Q: A methionine on a helix of the DksA/traR C4-type zinc finger from Actinomycetes lies right against a modelled nanobody.

The target is: MNTHTQESPADVRHSIDMVLKDAEASRQRQLDDLPPPRDGDPTPASAHRQTVARILAEIRAARRRLADGTFGLCERCRKRIPAERLELRPWTSVCVRCAGV

The starting nanobody is: EVQLVESGGGVVQPGGSLRLSCAASGFTFSVSPMYWYRQAAGIERELIASISPAGSTDYVKSVKGRFTISRDNSENTMYLQMNSLRAEDTGLYYCATFVVSNGDGSKRAHWGQGTLVTVSS

Predicted structure:
Amino acid sequence: MNTHTQESPADVRHSIDMVLKDAEASRQRQLDDLPPPRDGDPTPASAHRQTVARILAEIRAARRRLADGTFGLCERCRKRIPAERLELRPWTSVCVRCAGV
Amino acid sequence: EVQLVESGGGVVQPGGSLRLSCAASGFTFSVSPMYWYRQAAGIERELIASISPAGSTDYVKSVKGRFTISRDNSENTMYLQMNSLRAEDTGLYYCATFVVSNGDGSKRAHWGQGTLVTVSS
Repeated sequence: MNTHTQESPADVRHSIDMVLKDAEASRQRQLDDLPPPRDGDPTPASAHRQTVARILAEIRAARRRLADGTFGLCERCRKRIPAERLELRPWTSVCVRCAGV
Repeated sequence: EVQLVESGGGVVQPGGSLRLSCAASGFTFSVSPMYWYRQAAGIERELIASISPAGSTDYVKSVKGRFTISRDNSENTMYLQMNSLRAEDTGLYYCATFVVSNGDGSKRAHWGQGTLVTVSS
């Protein structure tokens, strides 16, 4: 049952940003806890650090999209990304169709 | 289905305290931001406190320092400790969240029925 059908866009954006801020803080803590990069060939720890850093960058980009009003739009086709996918991974930037190409 | 049930409201003298509870079901509470709103007669519903899934809190100026929002993710319950209550705190208190609705994939607000707090002078 819907108890209220009109929502302030700011309330929804605030809810989304709270989740993104938690995720950003979590990934920043992961980076802070990982050993510094080493010279020479890649190690498993170096590869993991690169993955965490990439995800952190994606989270920050999602926060910028939220601030500029383009959150939830696929970067390739500009169609709306289903909210269910954004609930599980709010920093998703492309829809499933565009990701598969 | 999403259900939010507030409890703990009542009549209290100015300067008194109350603790409100919000029992949640029908969604993944531990990953959802949660909110307390209040509504006084003749005024639109106002956000007063929020808490992130990880427990980060925010408050409006009029309640900061007097109210404390908290959550217990293992019990799917959010709380509002209200201290130093004043007459202007009288109103209907709602817990709320924003979750994906079935069928269309959009985020929608879900509210409880509210619990009444009366601060009698």

How do they meet?

A: The structures and outcomes here are all computed, and none has been confirmed by experiment. Numbering runs sequentially along each chain. The binder's Pro33, Tyr35 and Ser50 surround that methionine, target Met18, while CDR2 hydrogen-bonds to target Asp22. In CDR3, Phe98 lies along the same helix, and Val100 reaches target Ala83 and Glu87.

Q: What does Ala109→Tyr in CDR3 do?

A: It is predicted to impair binding. Alanine rests against target Glu7, and with tyrosine the nanobody cannot be placed reliably. The ring may be too bulky there.

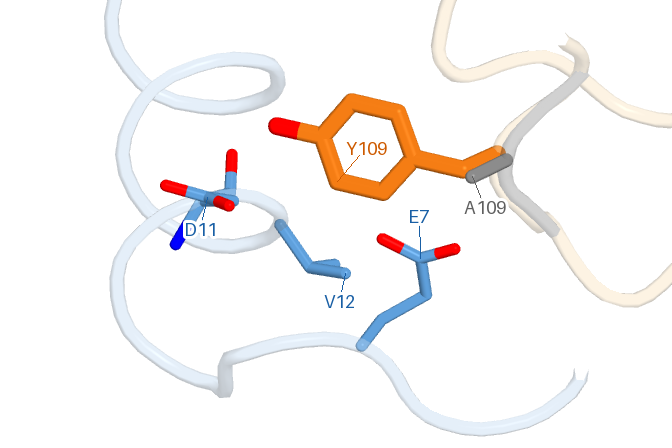
Ala109→Tyr overlaid on the earlier pose, with the old side chain gray, the new one orange, and target Glu7, Asp11 and Val12 blue. Each close-up shows one of several predicted models, with close polar atoms joined by dashes; the discussion ignores those that don't recur across predictions.

Q: And Lys107→Asn, in the same loop?

A: Affinity is expected to be reduced. The lysine only grazes target Ser15 and Ile16, and the variant's placement is uncertain, so the contacts offer little explanation.

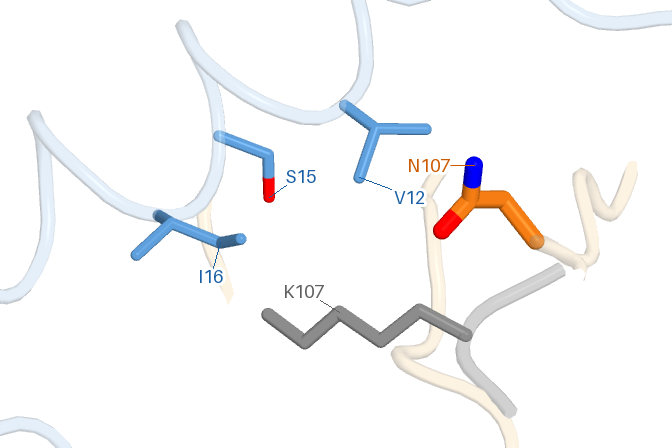
Lys107→Asn overlaid on the earlier pose, near target Val12, Ser15 and Ile16.

Q: How about Tyr35→Ser/Phe98→Leu, in CDR1 and CDR3?

A: The pair is predicted to impair binding. Tyr35 hydrogen-bonds to target His14 and the Ser15 backbone and touches Met18, while Phe98 covers target Glu7, Asp11, Val12 and Ser15. The variant has no dependable pose. Removing both rings probably strips surface from the interface, though their shares cannot be separated.

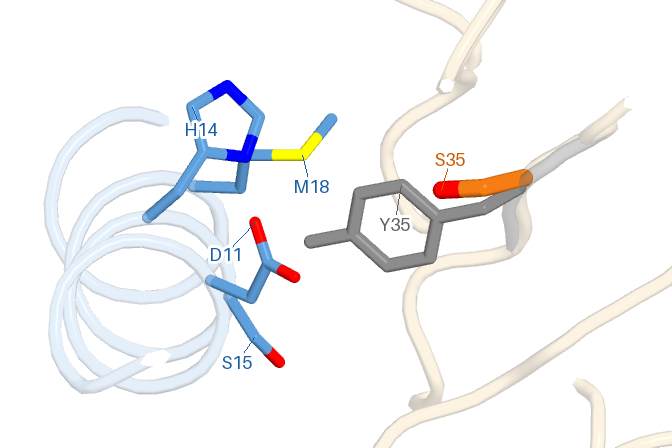
Tyr35→Ser overlaid on the earlier pose, beside target Asp11, His14, Ser15 and Met18.

Q: What happens with Ala54→Ser/Phe98→Leu?

A: This step is expected to reduce affinity, so the start remains the best design so far. Ala54 in CDR2 bonds to target Asp22 through its backbone, which serine could also do, but the new contacts are too uncertain to read. Losing the Phe98 ring is a plausible cause, although no variant isolates it.

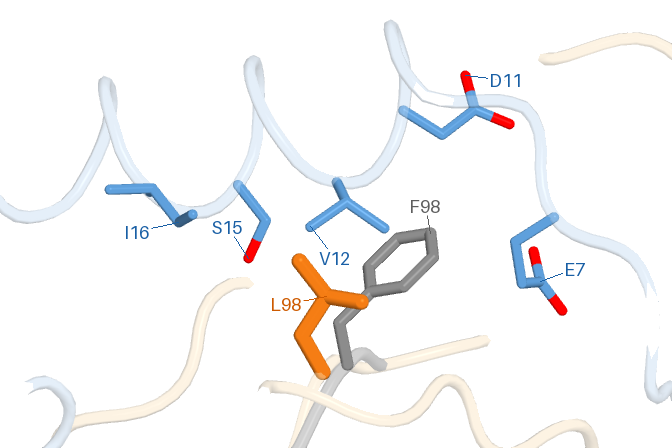
Phe98→Leu overlaid on the earlier pose, by target Glu7, Asp11, Val12 and Ser15.

Q: What about Val100→Phe in CDR3?

A: It is predicted to improve binding and is carried forward. Phenylalanine keeps valine's contacts with target Ala83 and Glu87, extends to Ile16, Phe71 and Leu86, and adds a backbone hydrogen bond to Glu87. The ring seems to fill a hydrophobic patch beyond valine's reach. The pose also shifts: the binder's Asp104 backbone bonds to target Arg80 and binder Lys107 to target Ser15, while binder Tyr35 loses its bond to the Ser15 backbone.

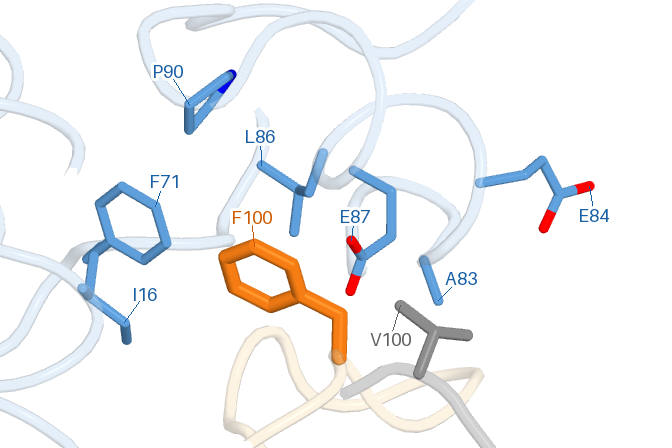
Val100→Phe among target Ile16, Phe71, Ala83, Leu86 and Glu87.

Q: How does Phe100→Ile compare?

A: A large reduction in affinity is expected. The ring's fit against target Ile16, Phe71 and Leu86 gives way to a complex with no clear arrangement. Isoleucine is hydrophobic too, so size and shape probably matter.

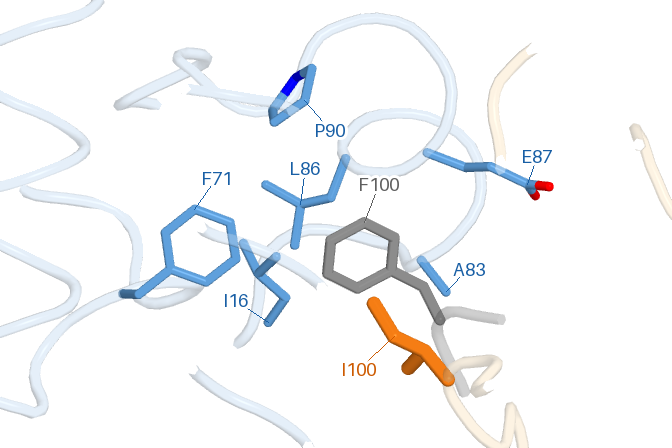
Phe100→Ile with target Ile16, Phe71, Leu86 and Pro90.

Q: And Val31→Arg, in CDR1?

A: This change is expected to enhance affinity, and it joins Phe100 in the best design so far. Valine just brushes target Val19, and arginine just brushes Val19 and Leu88. Elsewhere, binder Tyr35 regains its bond to the target's Ser15 backbone, and binder Arg108 settles against target Glu7. A polar side chain may suit this rim, but its own contacts do not explain the gain.

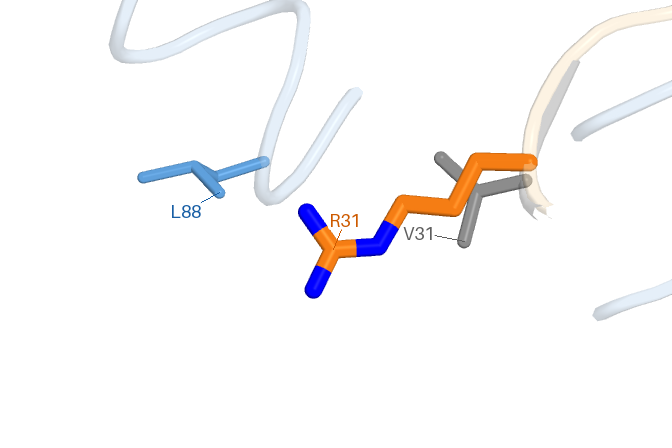
Val31→Arg near target Leu88.

Q: What does Lys107→Leu do?

A: It is predicted to impair binding severely. Leucine touches target Val12 and Ile16 as lysine now does, but cannot make the hydrogen bond to Ser15. Binder Phe100 also loses target Ile16, Phe71 and its bond to Glu87. Lysine's polar tip may help hold the whole loop in place.

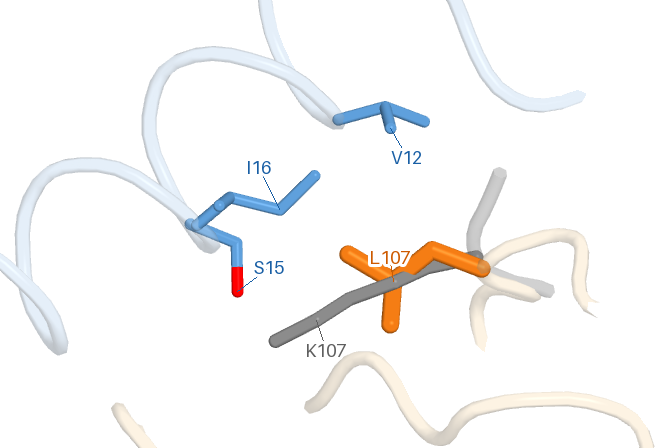
Lys107→Leu beside target Val12, Ser15 and Ile16.

Q: What about Phe100→Ile with Arg31 present?

A: Again it is expected to reduce affinity sharply. Isoleucine touches only target Ala83 and Glu87, apparently too short for the rest of the patch. The bonds from binder Asp104 to target Arg80 and from binder Lys107 to target Ser15 vanish too, suggesting that positions 100 and 107 support each other.

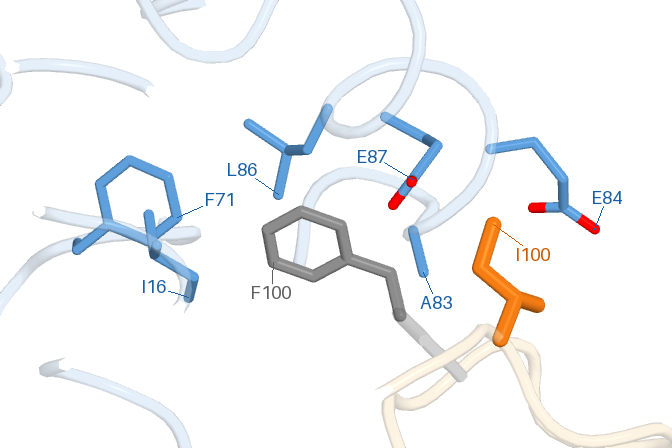
Phe100→Ile with target Ile16, Phe71, Ala83, Glu84, Leu86 and Glu87.

Q: And Phe100→Val?

A: Going back to valine is predicted to impair binding greatly. No trustworthy pose emerges, which fits the idea that a small branched side chain cannot replace the ring's reach to target Ile16, Phe71 and Leu86.

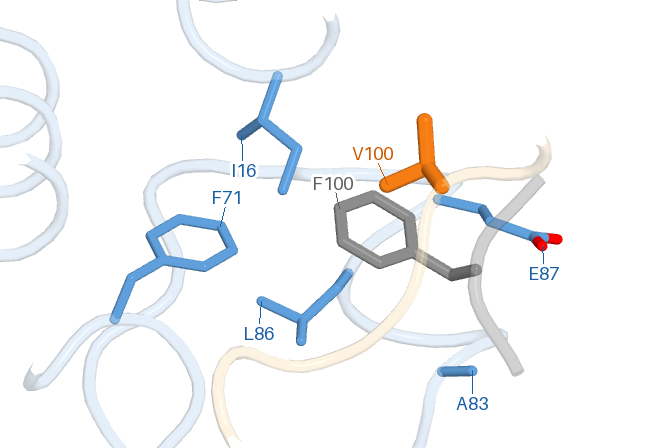
Phe100→Val among target Ile16, Phe71, Ala83, Leu86 and Glu87.

Q: How does Arg108→Phe in CDR3 fare?

A: It is expected to reduce affinity. Arginine lies against target Glu7 and forms a salt bridge with it, whereas phenylalanine hardly reaches it. The binder's Ala109 backbone also loses a bond to Glu7, and binder Phe98 leaves target Val12. An uncharged ring is probably a poor partner for this carboxylate.

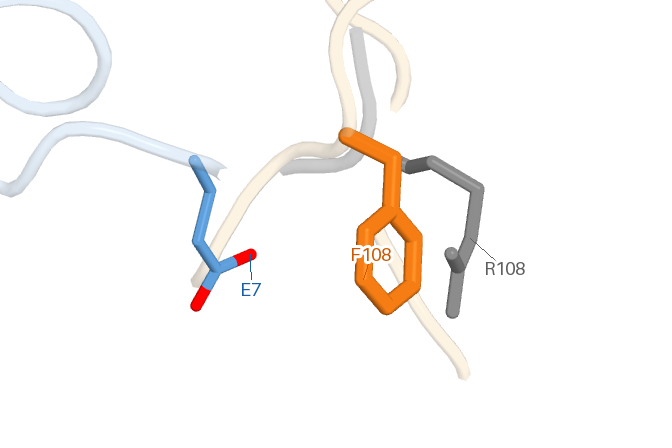
Arg108→Phe next to target Glu7.

Q: What comes of Lys107→Trp/Ala109→Lys?

A: Binding is predicted to be strongly impaired. Tryptophan keeps contact with target Val12 and Ile16 but drops the Ser15 hydrogen bond. Lys109 trades alanine's backbone bond to target Glu7 for a salt bridge with Asp11. The pose moves, binder Tyr37 loses its bond to Asp11, and binder Tyr35 switches its bond from the backbone of Ser15 to the side chain. The new salt bridge apparently cannot compensate, and either change could be responsible.

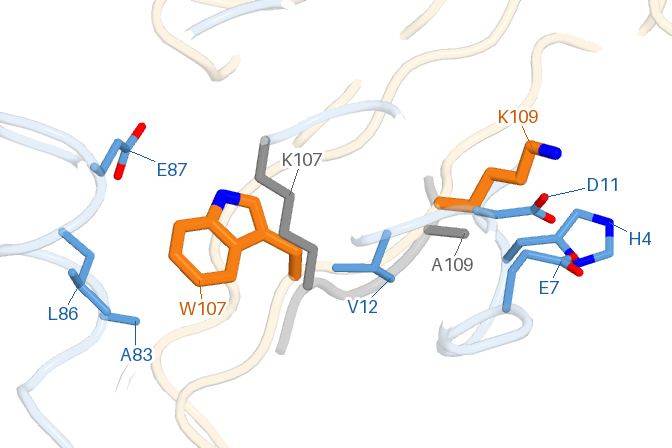
Lys107→Trp/Ala109→Lys with target residues including Glu7, Asp11 and Val12.

Q: What about Phe98→Tyr/Asp104→Pro, both in CDR3?

A: Together they are predicted to improve binding, and both are kept. Tyrosine covers target Asp11, Val12 and Ser15 just as phenylalanine does. Proline gives up aspartate's backbone bond to target Arg80, but binder Gly103 takes over that role, and binder Asn102 now touches target Ala83 and bonds to its backbone. Proline may stiffen the loop in a useful shape, though neither change can be credited alone.

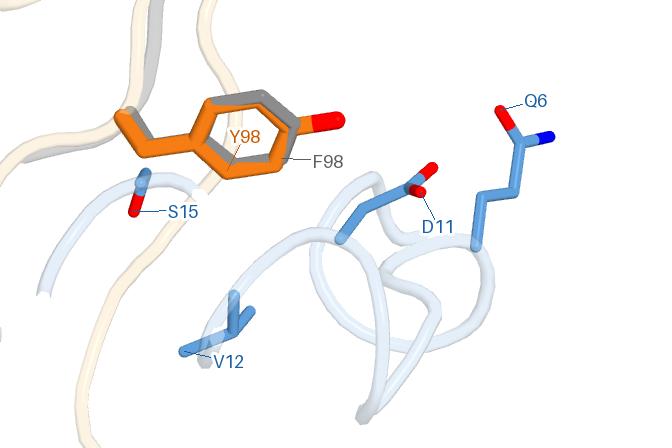
Phe98→Tyr beside target Gln6, Asp11, Val12 and Ser15.

Q: And Asn102→Leu, in that loop?

A: Leucine is expected to reduce affinity. Asparagine bonds to the backbone of target Ala83 and, through its own backbone, to Arg80, while leucine merely skims Ala83. Binder Gly103 moves its bond from Arg80 to Ala83, binder Pro104 leans on Arg80, and binder Tyr98 leaves target Val12. The small amide probably helps set the loop's position.

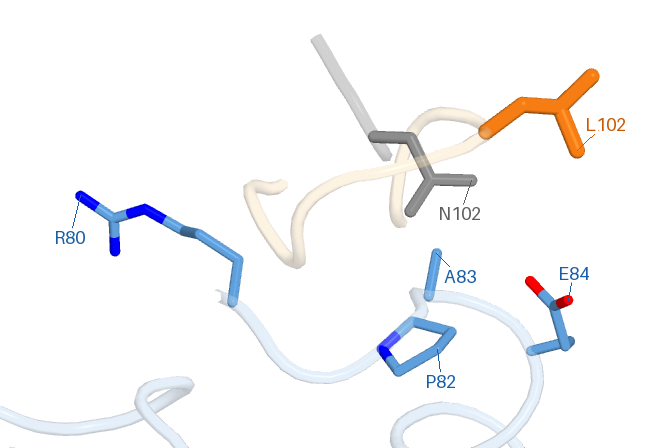
Asn102→Leu near target Arg80, Pro82, Ala83 and Glu84.

Q: What does Asn102→Arg do?

A: It too is predicted to impair binding. Arginine scarcely meets target Ala83, and the backbone bonds from binder Phe100 to target Glu87 and binder Gly103 to target Arg80 disappear, although binder Arg108 gains a salt bridge with target Glu7. Polarity alone seems insufficient without asparagine's short reach.

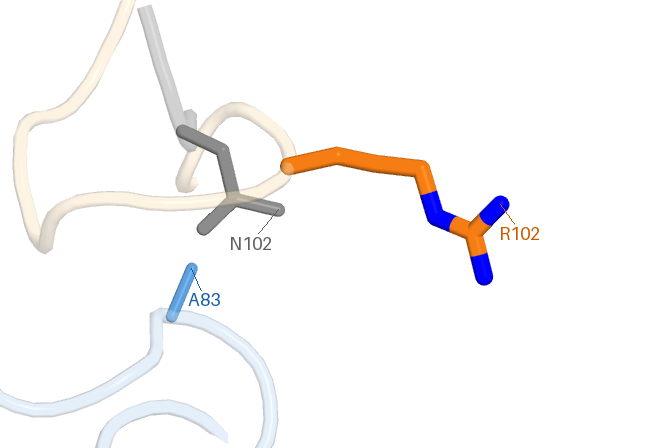
Asn102→Arg by target Ala83, with the earlier binder overlaid on the new pose.

Q: How about Gly105→Asp/Ser106→Leu, also in CDR3?

A: This pair is expected to enhance affinity and is retained. Serine lightly touches target Val12, Ile16 and Arg80, whereas leucine nestles against Ile16 and Phe71, the patch that binder Phe100 uses. Position 105 exchanges a backbone bond to target Arg80 for contact with target Glu7 and a bond to its backbone, although this brings like charges close. Added hydrophobic burial may outweigh that repulsion, but the individual effects are unknown.

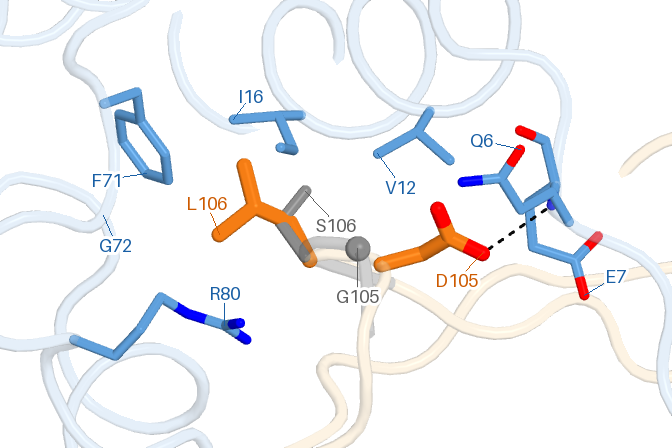
Gly105→Asp/Ser106→Leu with target Glu7, Val12, Ile16, Phe71 and Arg80.

Q: Which design ranks highest overall?

A: It is the one carrying Val31→Arg/Phe98→Tyr/Val100→Phe/Asp104→Pro/Gly105→Asp/Ser106→Leu. The combination is predicted to improve binding greatly over the start, with a confidently modelled interface.

Its sequence is: EVQLVESGGGVVQPGGSLRLSCAASGFTFSRSPMYWYRQAAGIERELIASISPAGSTDYVKSVKGRFTISRDNSENTMYLQMNSLRAEDTGLYYCATYVFSNGPDLKRAHWGQGTLVTVSS

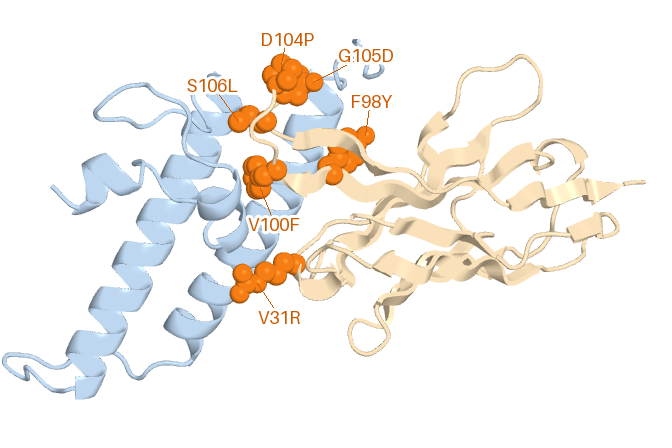
The whole final complex, with the target pale blue, the binder pale orange and side chains that differ from the start as orange spheres.

Q: So what does this target want from a binder?

A: The predictions favor hydrophobic cover over target Ile16, Phe71 and Leu86, above all from a phenylalanine ring at binder position 100. Around it they favor specific polar side chains on the binder: Lys107 for target Ser15, a short amide at 102 for the target's Ala83 backbone, and Arg108 near target His4 and Glu7. Along the target helix from Asp11 to Asp22, the top design keeps aromatic rings at binder positions 35 and 98, with Pro33 and CDR2 alongside. Binder Arg31 is favored for unclear reasons, while Tyr98 with Pro104, and Asp105 with Leu106, are supported only as pairs.

The predictions argue against smaller branched residues at 100, replacing Asn102 or Lys107, putting aromatic rings at 108 or 109, and combinations that remove the rings at 35 or 98.